The binder, an antibody Fv, covered a mostly helical surface of an ANTAR domain-containing protein, including a short loop flanked by basic and acidic side chains. All structures and binding effects described here were computed, not measured in a laboratory.

Target sequence: MRQQEDSVHRIIALQQEVEQLKHAVVSHAVVDQAIGVVIAYAGVLPGTAWDVLKEVSQHTNTKLREVAEHIVQWPRCEWLPPEIRQALDSSVERHRHSPVPSGSVDAR

Starting design: VH: QITLKESGPTLVKPTQTLTLTCTVSGFSLEDDEVNWIRQPPGKALEWLGVINYNGYTNYNAAFMSRLTITKDNSKNQVVLTMNNMDPVDTATYYCARIGDMYDLDDEYYWGQGTLVTVSS VL: DIQMTQSPSSLSASVGDRVTITCKASQDVGYYVAWYQQKPGKAPKLLIYDSKIRDTGVPDRFSGSGYGTDFTFTISSLQPEDIATYFCQQDKSYRLTFGQGTKLEIK

Here is the predicted structure of the unmutated complex.
């Protein structure tokens, strides 16, 4: 009786954890995909693309996952919210005038 | 086991400055953001502001003239300072982790809240 | 700011009933809506995030749906312990906003 209820509880908890992990994997993929788009757009190293995404998020008061979603969709939709586009181009420009980011940012 | 806990005074006189400390455990303030949210008795939740992983802040415009959020990454503390308290500021104050930079886990953790009463 | 308008403001239902609460955003929030349960004197408890994902330990009777501006929260079979106030919340931007709440009572 108690063992059956404990087993059912454990199965339900594991199923919920699996669903949450699937969601987390998709969310990570979006940020990594956005890094790839920035690399392609700006011709920068992955660590610099990561810095660009963080700067865009901070300067637009927009969560990183939302910035990433806009950037991933950008090549297909040919549109980016103007404030995000402006922040992106400003950030890319700042990094193009730097010879090389000195290893201060982990590549993702 | 991510936790957040609010601490500070429970009674403040009008015009005084409120200082609340949020002590966090189970995550790094260098990787995540912490929000301050309050709830006046019987009313809806009100977002006050956030301090993100790089130390940048965003504040609710209604409070930004008297609100400061700071943090100390090494002490795992986020500090809310709110000047010129008024009886209408009586509320339960929460710190909360809502979302992270990478969506690595459940994202939504609330402190237990602390009731701050502002009265003469 | 993005306003979250919640309906109804209060609701009375019997055990076993299906309960539906809606939330309308003043602008497109994608899927970035969470639903909370709050009992008197307690912190809000997350039930649903990203419109439809149940938090750990949340029973299957709780569900959410929606995208863009129109969001629905459902309790498929109301239980006595479900007496609480329920809130929606958007987190599309750092500037979080909350619905005004729906007080749920048992007949």
């Amino acid at each position: 009786m108690r063992q059956q209820e404990d087993s059912v509880h454990r199965i339900i908890a594991l199923q919920q954890e699996v669903e949450q992990l699937k969601h987390a994997v998709v969310s990570h993929a979006v940020v990594d995909q956005a890094i790839g788009v920035v690399i392609a757009y700006a011709g920068v190293l992955p660590g610099t693309a990561w810095d660009v995404l963080k700067e865009v998020s901070q300067h637009t008061n927009t969560k990183l996952r939302e910035v990433a979603e806009h950037i991933v969709q950008w090549p297909r939709c040919e549109w980016l919210p103007p404030e995000i586009r402006q922040a992106l181009d400003s950030s890319v420009e700042r990094h193009r005038h730097s010879p090389v980011p000195s290893g201060s940012v982990d590549a993702r | 086991q991510i936790t957040l806990k609010e601490s500070g005074p429970t009674l403040v006189k009008p015009t005084q400055t409120l200082t609340l400390t949020c002590t966090v455990s189970g995550f790094s303030l260098e990787d995540d953001e912490v929000n301050w949210i309050r709830q006046p008795p019987g009313k809806a939740l009100e977002w006050l502001g956030v301090i993100n992983y790089n130390g940048y802040t965003n504040y609710n415009a209604a409070f930004m003239s008297r609100l400061t959020i700071t943090k100390d990454n090494s002490k795992n503390q986020v500090v809310l300072t709110m000047n010129n308290m008024d009886p209408v500021d009586t509320a339960t104050y929460y710190c909360a982790r809502i979302g992270d930079m990478y969506d690595l886990d459940d994202e939504y953790y609330w402190g237990q809240g602390t009731l701050v009463t502002v009265s003469s | 700011d993005i306003q979250m308008t919640q309906s109804p403001s209060s609701l009375s239902a019997s055990v076993g009933d299906r309960v539906t609460i809606t939330c309308k955003a003043s602008q497109d929030v994608g899927y970035y809506v969470a639903w909370y349960q709050q009992k008197p004197g307690k912190a809000p408890k997350l039930l649903i995030y990203d419109s439809k994902i149940r938090d750990t330990g949340v029973p299957d009777r709780f569900s959410g749906s929606g995208y863009g501006t129109d969001f629905t929260f459902t309790i498929s079979s109301l239980q006595p312990e479900d007496i609480a106030t329920y809130f929606c919340q958007q987190d599309k931007s750092y500037r979080l906003t909350f619905g005004q709440g729906t007080k749920l009572e048992i007949k």

Binder residues are marked HC (heavy chain) or LC (light chain) and numbered sequentially along each chain. Unmarked residues belong to the target. The parent is the best design at each point.

## Variant 1: HC N52Q

HC N52, in CDR-H2, only grazed Q58. Its mutation to glutamine was predicted to leave the stability of the complex about unchanged. The longer amide reached Q58 with a hydrogen bond, perhaps offset by the cost of ordering a more flexible side chain. The parent was kept.

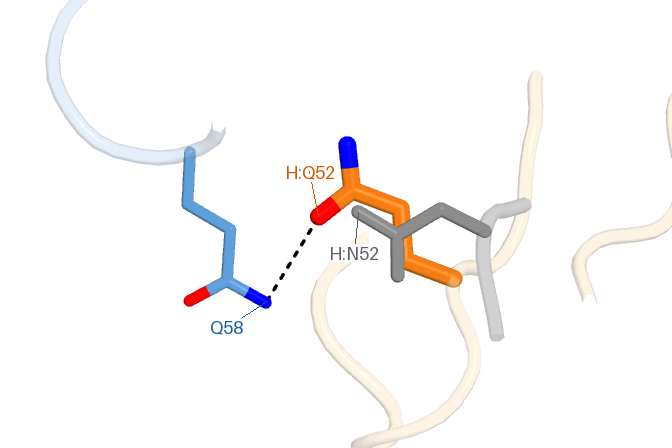
HC N52Q beside target Q58, with the old side chain gray, the new one orange and the target blue. Throughout, dashed lines are the polar contacts of just the one model drawn; the text goes by what most predictions agree on, which may be fewer bonds.

## Variant 2: HC Y53F

HC Y53, in CDR-H2, rested against K54. Phenylalanine made for an essentially unchanged binder in the prediction and was not adopted. The ring still met K54, suggesting that the hydroxyl mattered little in this parent. A distant hydrogen bond from the LC V58 backbone to Q16 was lost.

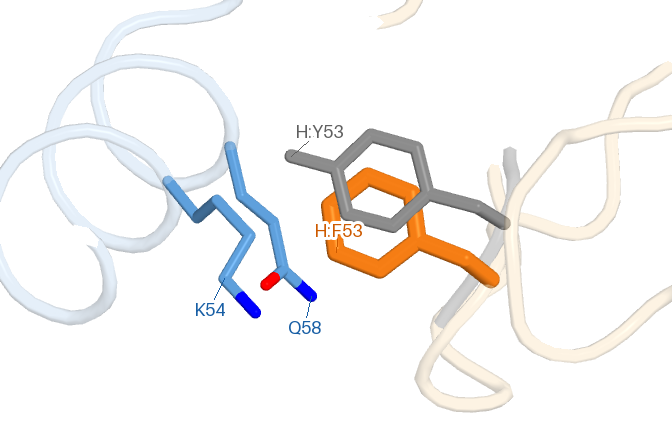
HC Y53F with target K54 and Q58.

## Variant 3: HC M101V and LC G30R/K92R/Y94F

HC M101 in CDR-H3 brushed L64, and LC G30 in CDR-L1 had no stable partner. In CDR-L3, LC K92 formed a salt bridge with E66 and LC Y94 lay against N61. The short version: better predicted binding, and a new parent.

LC R30 bridged to both E66 and E69, LC R92 kept the E66 pairing, and LC F94 spread across N61, T62 and K63. HC V101 made no lasting contact. Added charge pairing and fuller coverage of the loop probably helped, though no mutation was tested alone.

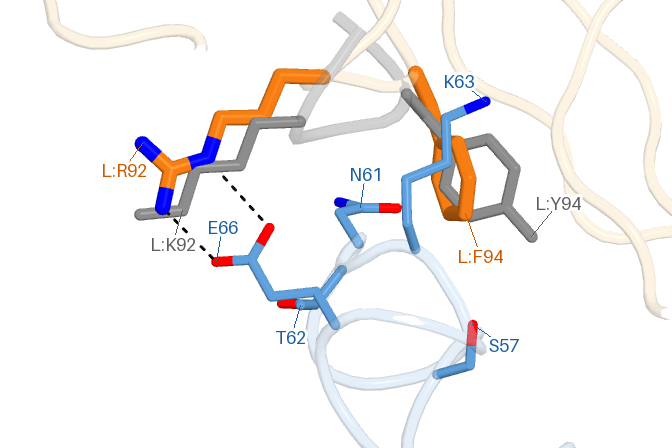
LC K92R/Y94F with target N61, T62, K63 and E66.

## Variant 4: HC Y56G/D100G/L104D

HC Y56 in CDR-H2 leaned on Q58. In CDR-H3, HC D100 touched K63 and paired with R65, while HC L104 held H28 through packing and a backbone hydrogen bond. The mutations were computed to stabilize the complex and were carried forward.

Neither glycine made a steady contact, and HC D104 only skimmed H28. Elsewhere, K54 gained a salt bridge from HC D31 and a hydrogen bond from the HC E30 backbone, and HC V101 met L64. Removing side chains may have let the loops settle differently.

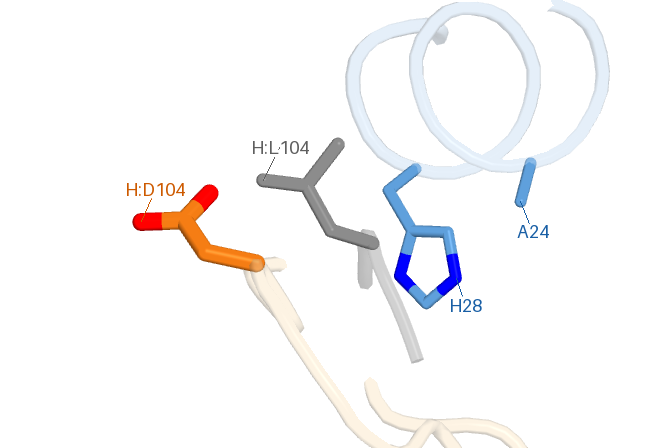
HC L104D with target A24 and H28.

## Variant 5: HC E33Y and LC D50S/R54L

HC E33 in CDR-H1 formed a salt bridge with K63. In CDR-L2, LC D50 paired with R65 and LC R54 lightly touched Q20. Against the target, this set made for a worse predicted binder, so the parent stayed.

HC Y33 hardly reached K63, LC S50 hydrogen-bonded to H23, and the LC L54 backbone bonded to Q20. These neutral contacts probably could not replace two salt bridges.

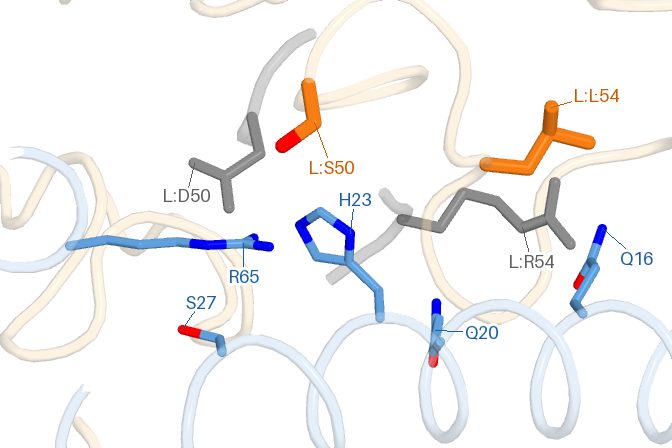
LC D50S/R54L with target Q20, H23 and R65.

## Variant 6: HC E33N and LC R30L/Y49D

HC E33 paired with K63, LC R30 paired with E66 and E69, and the framework residue LC Y49 grazed A24. In short, binding was expected to be far worse, and the set was dropped. No reliable pose emerged, so the new contacts were unknown. Removing charged partners for both basic and acidic target residues was a plausible cause.

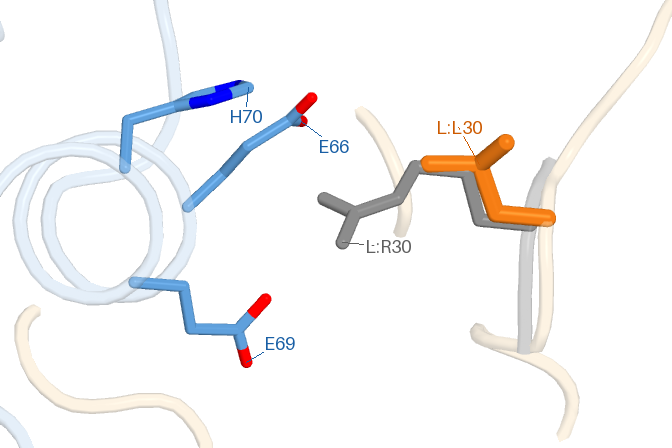
LC R30L, laid onto the parent's pose, with target E66, E69 and H70.

## Variant 7: HC N58Q

HC N58, in CDR-H2, made only marginal contact with N61. Glutamine stabilized the modelled complex and joined the parent. It hydrogen-bonded to N61, probably because one extra methylene brought the amide within reach. LC R30 also gained packing against E66.

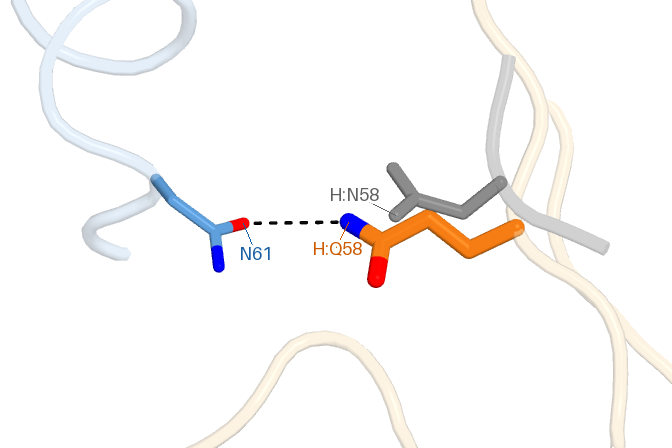
HC N58Q with target N61.

## Variant 8: HC N52Q

In this parent, HC N52 both packed against and hydrogen-bonded to target Q58. Glutamine made for a binder predicted to be about the same, and was not kept. It lost steady contact with the target, while HC V101 reached V31 and LC R54 bonded to Q20, possibly in compensation.

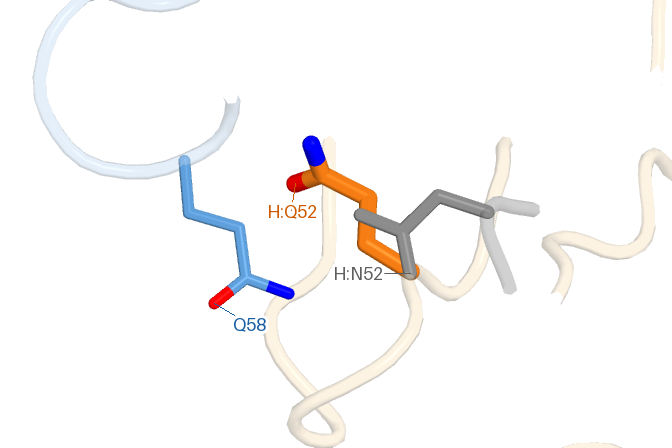
HC N52Q with target Q58.

## Variant 9: LC I53M/R92L/F94Y

LC I53 in CDR-L2 sat against H23, LC R92 paired with E66, and LC F94 covered N61 through K63. The short version: far worse predicted binding, with the parent retained.

The pose shifted. LC M53 still met H23, LC L92 touched E66 and made a backbone bond to K63, and LC Y94 bonded to S57 and N61 but left T62 and K63. The lost salt bridge and reduced loop packing likely outweighed the new hydrogen bonds.

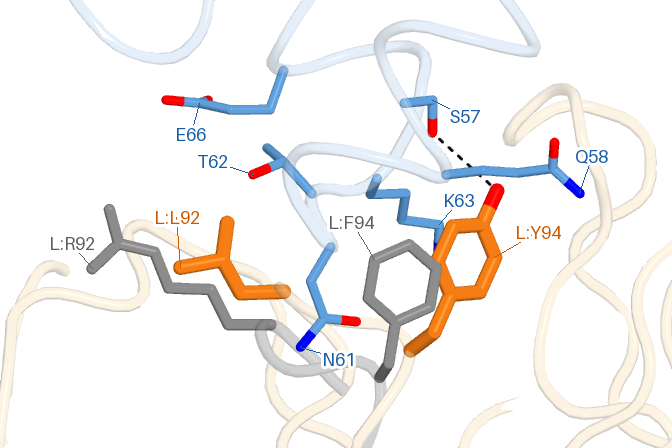
LC R92L/F94Y with target S57, N61, T62, K63 and E66.

## Variant 10: LC Y49W

LC Y49 now lay at the edge of H23. Tryptophan left the computed stability of the complex about where it was, and was not adopted. The larger ring lay against A24 and S27, but covering these small residues apparently added little.

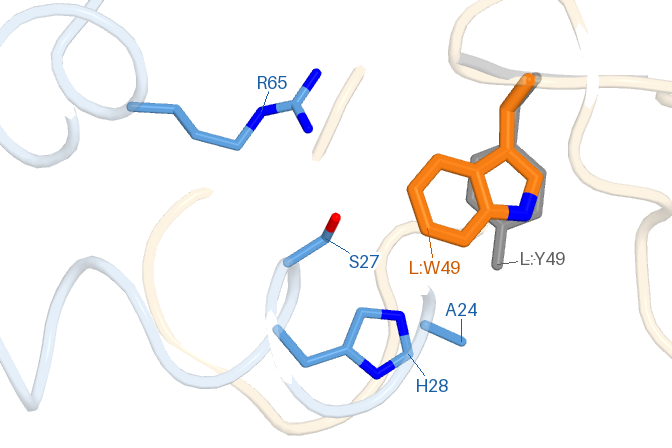
LC Y49W with target A24, S27, H28 and R65, the parent laid onto the new pose.

## Variant 11: HC D106F and LC R30Y/Y31K

HC D106 in CDR-H3 hydrogen-bonded to H28. LC R30 bridged E66 and E69, and its neighbor LC Y31 bonded to E69. These mutations made for a worse binder in the prediction and were discarded.

HC F106 found no stable partner, LC Y30 merely packed against E66, and LC K31 paired with E69. One new salt bridge seemingly did not repay the loss of two, along with the H28 bond.

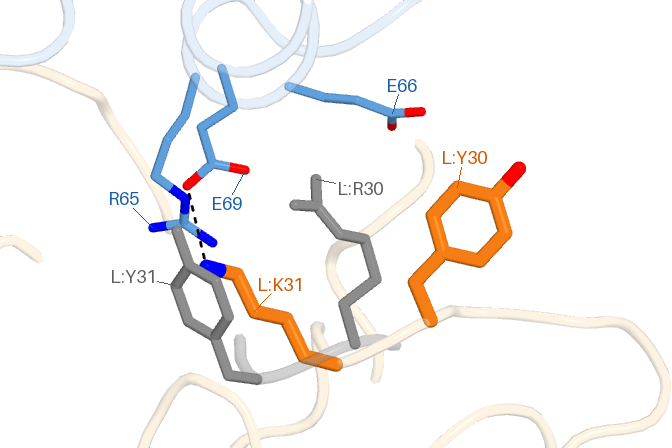
LC R30Y/Y31K with target R65, E66 and E69.

## Variant 12: HC N52R and LC D55A/F94D

HC N52 bonded to target Q58, LC D55 in CDR-L2 had no regular contact, and LC F94 covered the target loop. In brief, modelled binding was far worse, and the parent stood.

HC R52 touched target Q58 without the hydrogen bond, LC A55 stayed unengaged, and LC D94 scarcely reached N61. Exchanging the loop's aromatic cover for a small, charged group was a likely contributor.

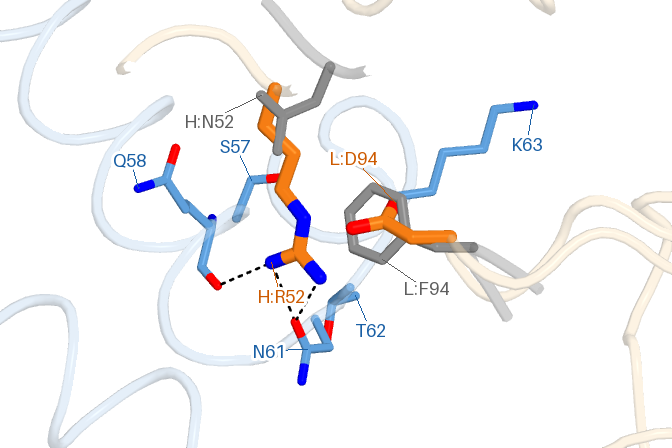
HC N52R and LC F94D with target Q58, N61, T62 and K63.

## Variant 13: HC E33N/N52M and LC D55A

HC E33 paired with K63, HC N52 bonded to target Q58, and LC D55 had no steady partner. The combination was predicted to destabilize the complex severely and was not kept.

The binder shifted. HC N33 lost K63, HC M52 kept only packing with target Q58, LC A55 brushed Q16 and Q20, and HC D31 let go of W50. As in the other replacements of HC E33, the missing salt bridge was a suspect, though never isolated.

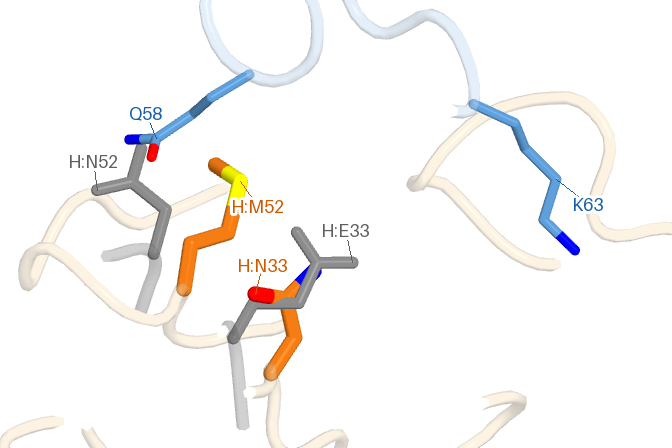
HC E33N/N52M with target Q58 and K63.

## Variant 14: HC E30T/N54L and LC Y32F

HC E30 in CDR-H1 bonded to K54 through its backbone, and HC N54 in CDR-H2 grazed K54 and target Q58. LC Y32 in CDR-L1 touched E66 and bonded to E69. Against the target, the set made for a better predicted binder and became the parent.

HC T30 kept the backbone bond, HC L54 lay across target K54, E55 and Q58, and LC F32 rested on R65. Nonpolar packing against the carbon stems of these long polar side chains may explain the gain.

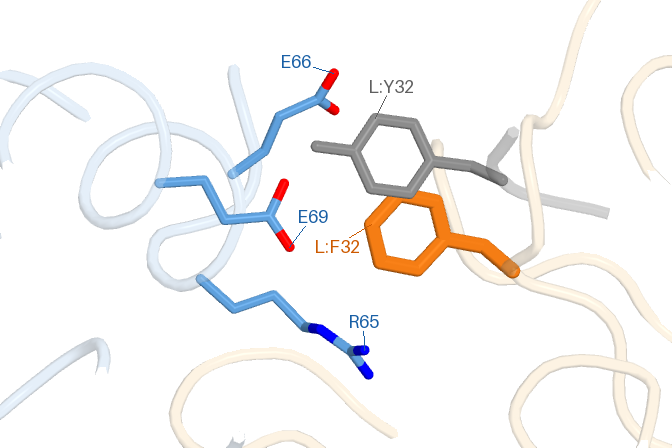
LC Y32F with target R65, E66 and E69.

## Variant 15: HC D103N and LC Y31D/R92Q

HC D103 in CDR-H3 lay against S27 and R65, LC Y31 bonded to E69, and LC R92 paired with E66. The short version: much weaker expected binding, so the parent remained.

HC N103 and LC Q92 kept only glancing contacts, although LC D31 formed a salt bridge with R65. Removing a positive charge and adding a negative one near E66 and E69 probably hurt.

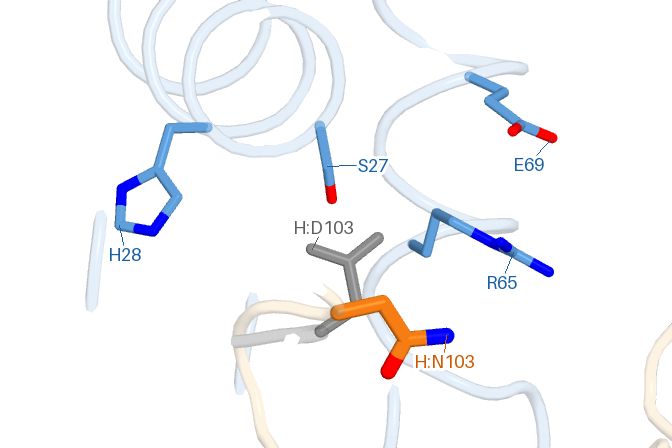
HC D103N with target S27, H28, R65 and E69.

## Variant 16: HC L54R/D103G and LC F32Y

HC L54 covered target K54, E55 and Q58, HC D103 touched S27 and R65, and LC F32 also met R65. The mutations greatly destabilized the computed complex and were dropped.

HC R54 paired with E55 but gave up its other packing, HC G103 kept little contact, and LC Y32 moved to K63. The new salt bridge apparently could not offset the packing lost along the helix and around R65.

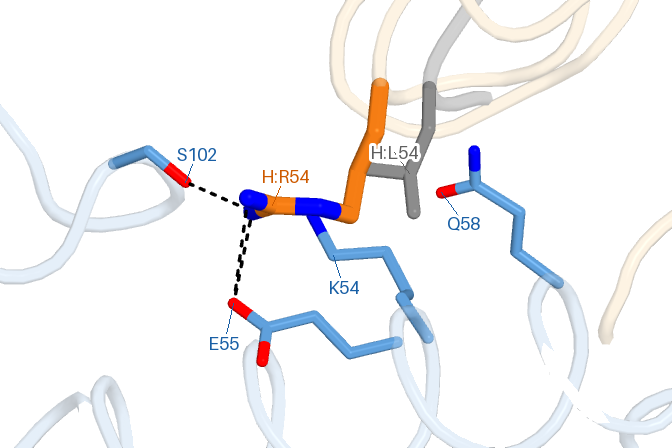
HC L54R with target K54, E55 and Q58.

## The best design and its lessons

Variant 14 was the best overall, with a confidently modelled interface and far better predicted binding than the start. It carried HC E30T/N54L/Y56G/N58Q/D100G/M101V/L104D and LC G30R/Y32F/K92R/Y94F.

Final design: VH: QITLKESGPTLVKPTQTLTLTCTVSGFSLTDDEVNWIRQPPGKALEWLGVINYLGGTQYNAAFMSRLTITKDNSKNQVVLTMNNMDPVDTATYYCARIGGVYDDDDEYYWGQGTLVTVSS VL: DIQMTQSPSSLSASVGDRVTITCKASQDVRYFVAWYQQKPGKAPKLLIYDSKIRDTGVPDRFSGSGYGTDFTFTISSLQPEDIATYFCQQDRSFRLTFGQGTKLEIK

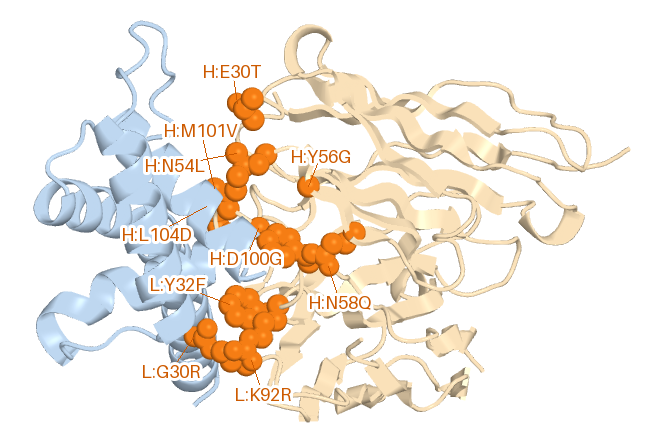
The final complex, with the target pale blue, the binder pale orange and side chains that differ from the start as orange spheres.

The predictions favored matched charges: acidic HC E33 and LC D50 opposite K63 and R65, and basic LC R30 and LC R92 at the E66 and E69 patch. They also favored nonpolar packing, with LC F94 over N61 through K63, HC L54 along the preceding helix, and LC F32 joining HC D103 against R65. These preferences were inferred from combined mutations. Only the glutamine at HC 58, long enough to bond to N61, improved predicted binding on its own.

Lengthening HC N52 to glutamine or enlarging LC Y49 brought no predicted benefit. The predictions disfavored sets that removed the salt bridges above or stripped packing from the loop and R65, even when new polar contacts formed in exchange.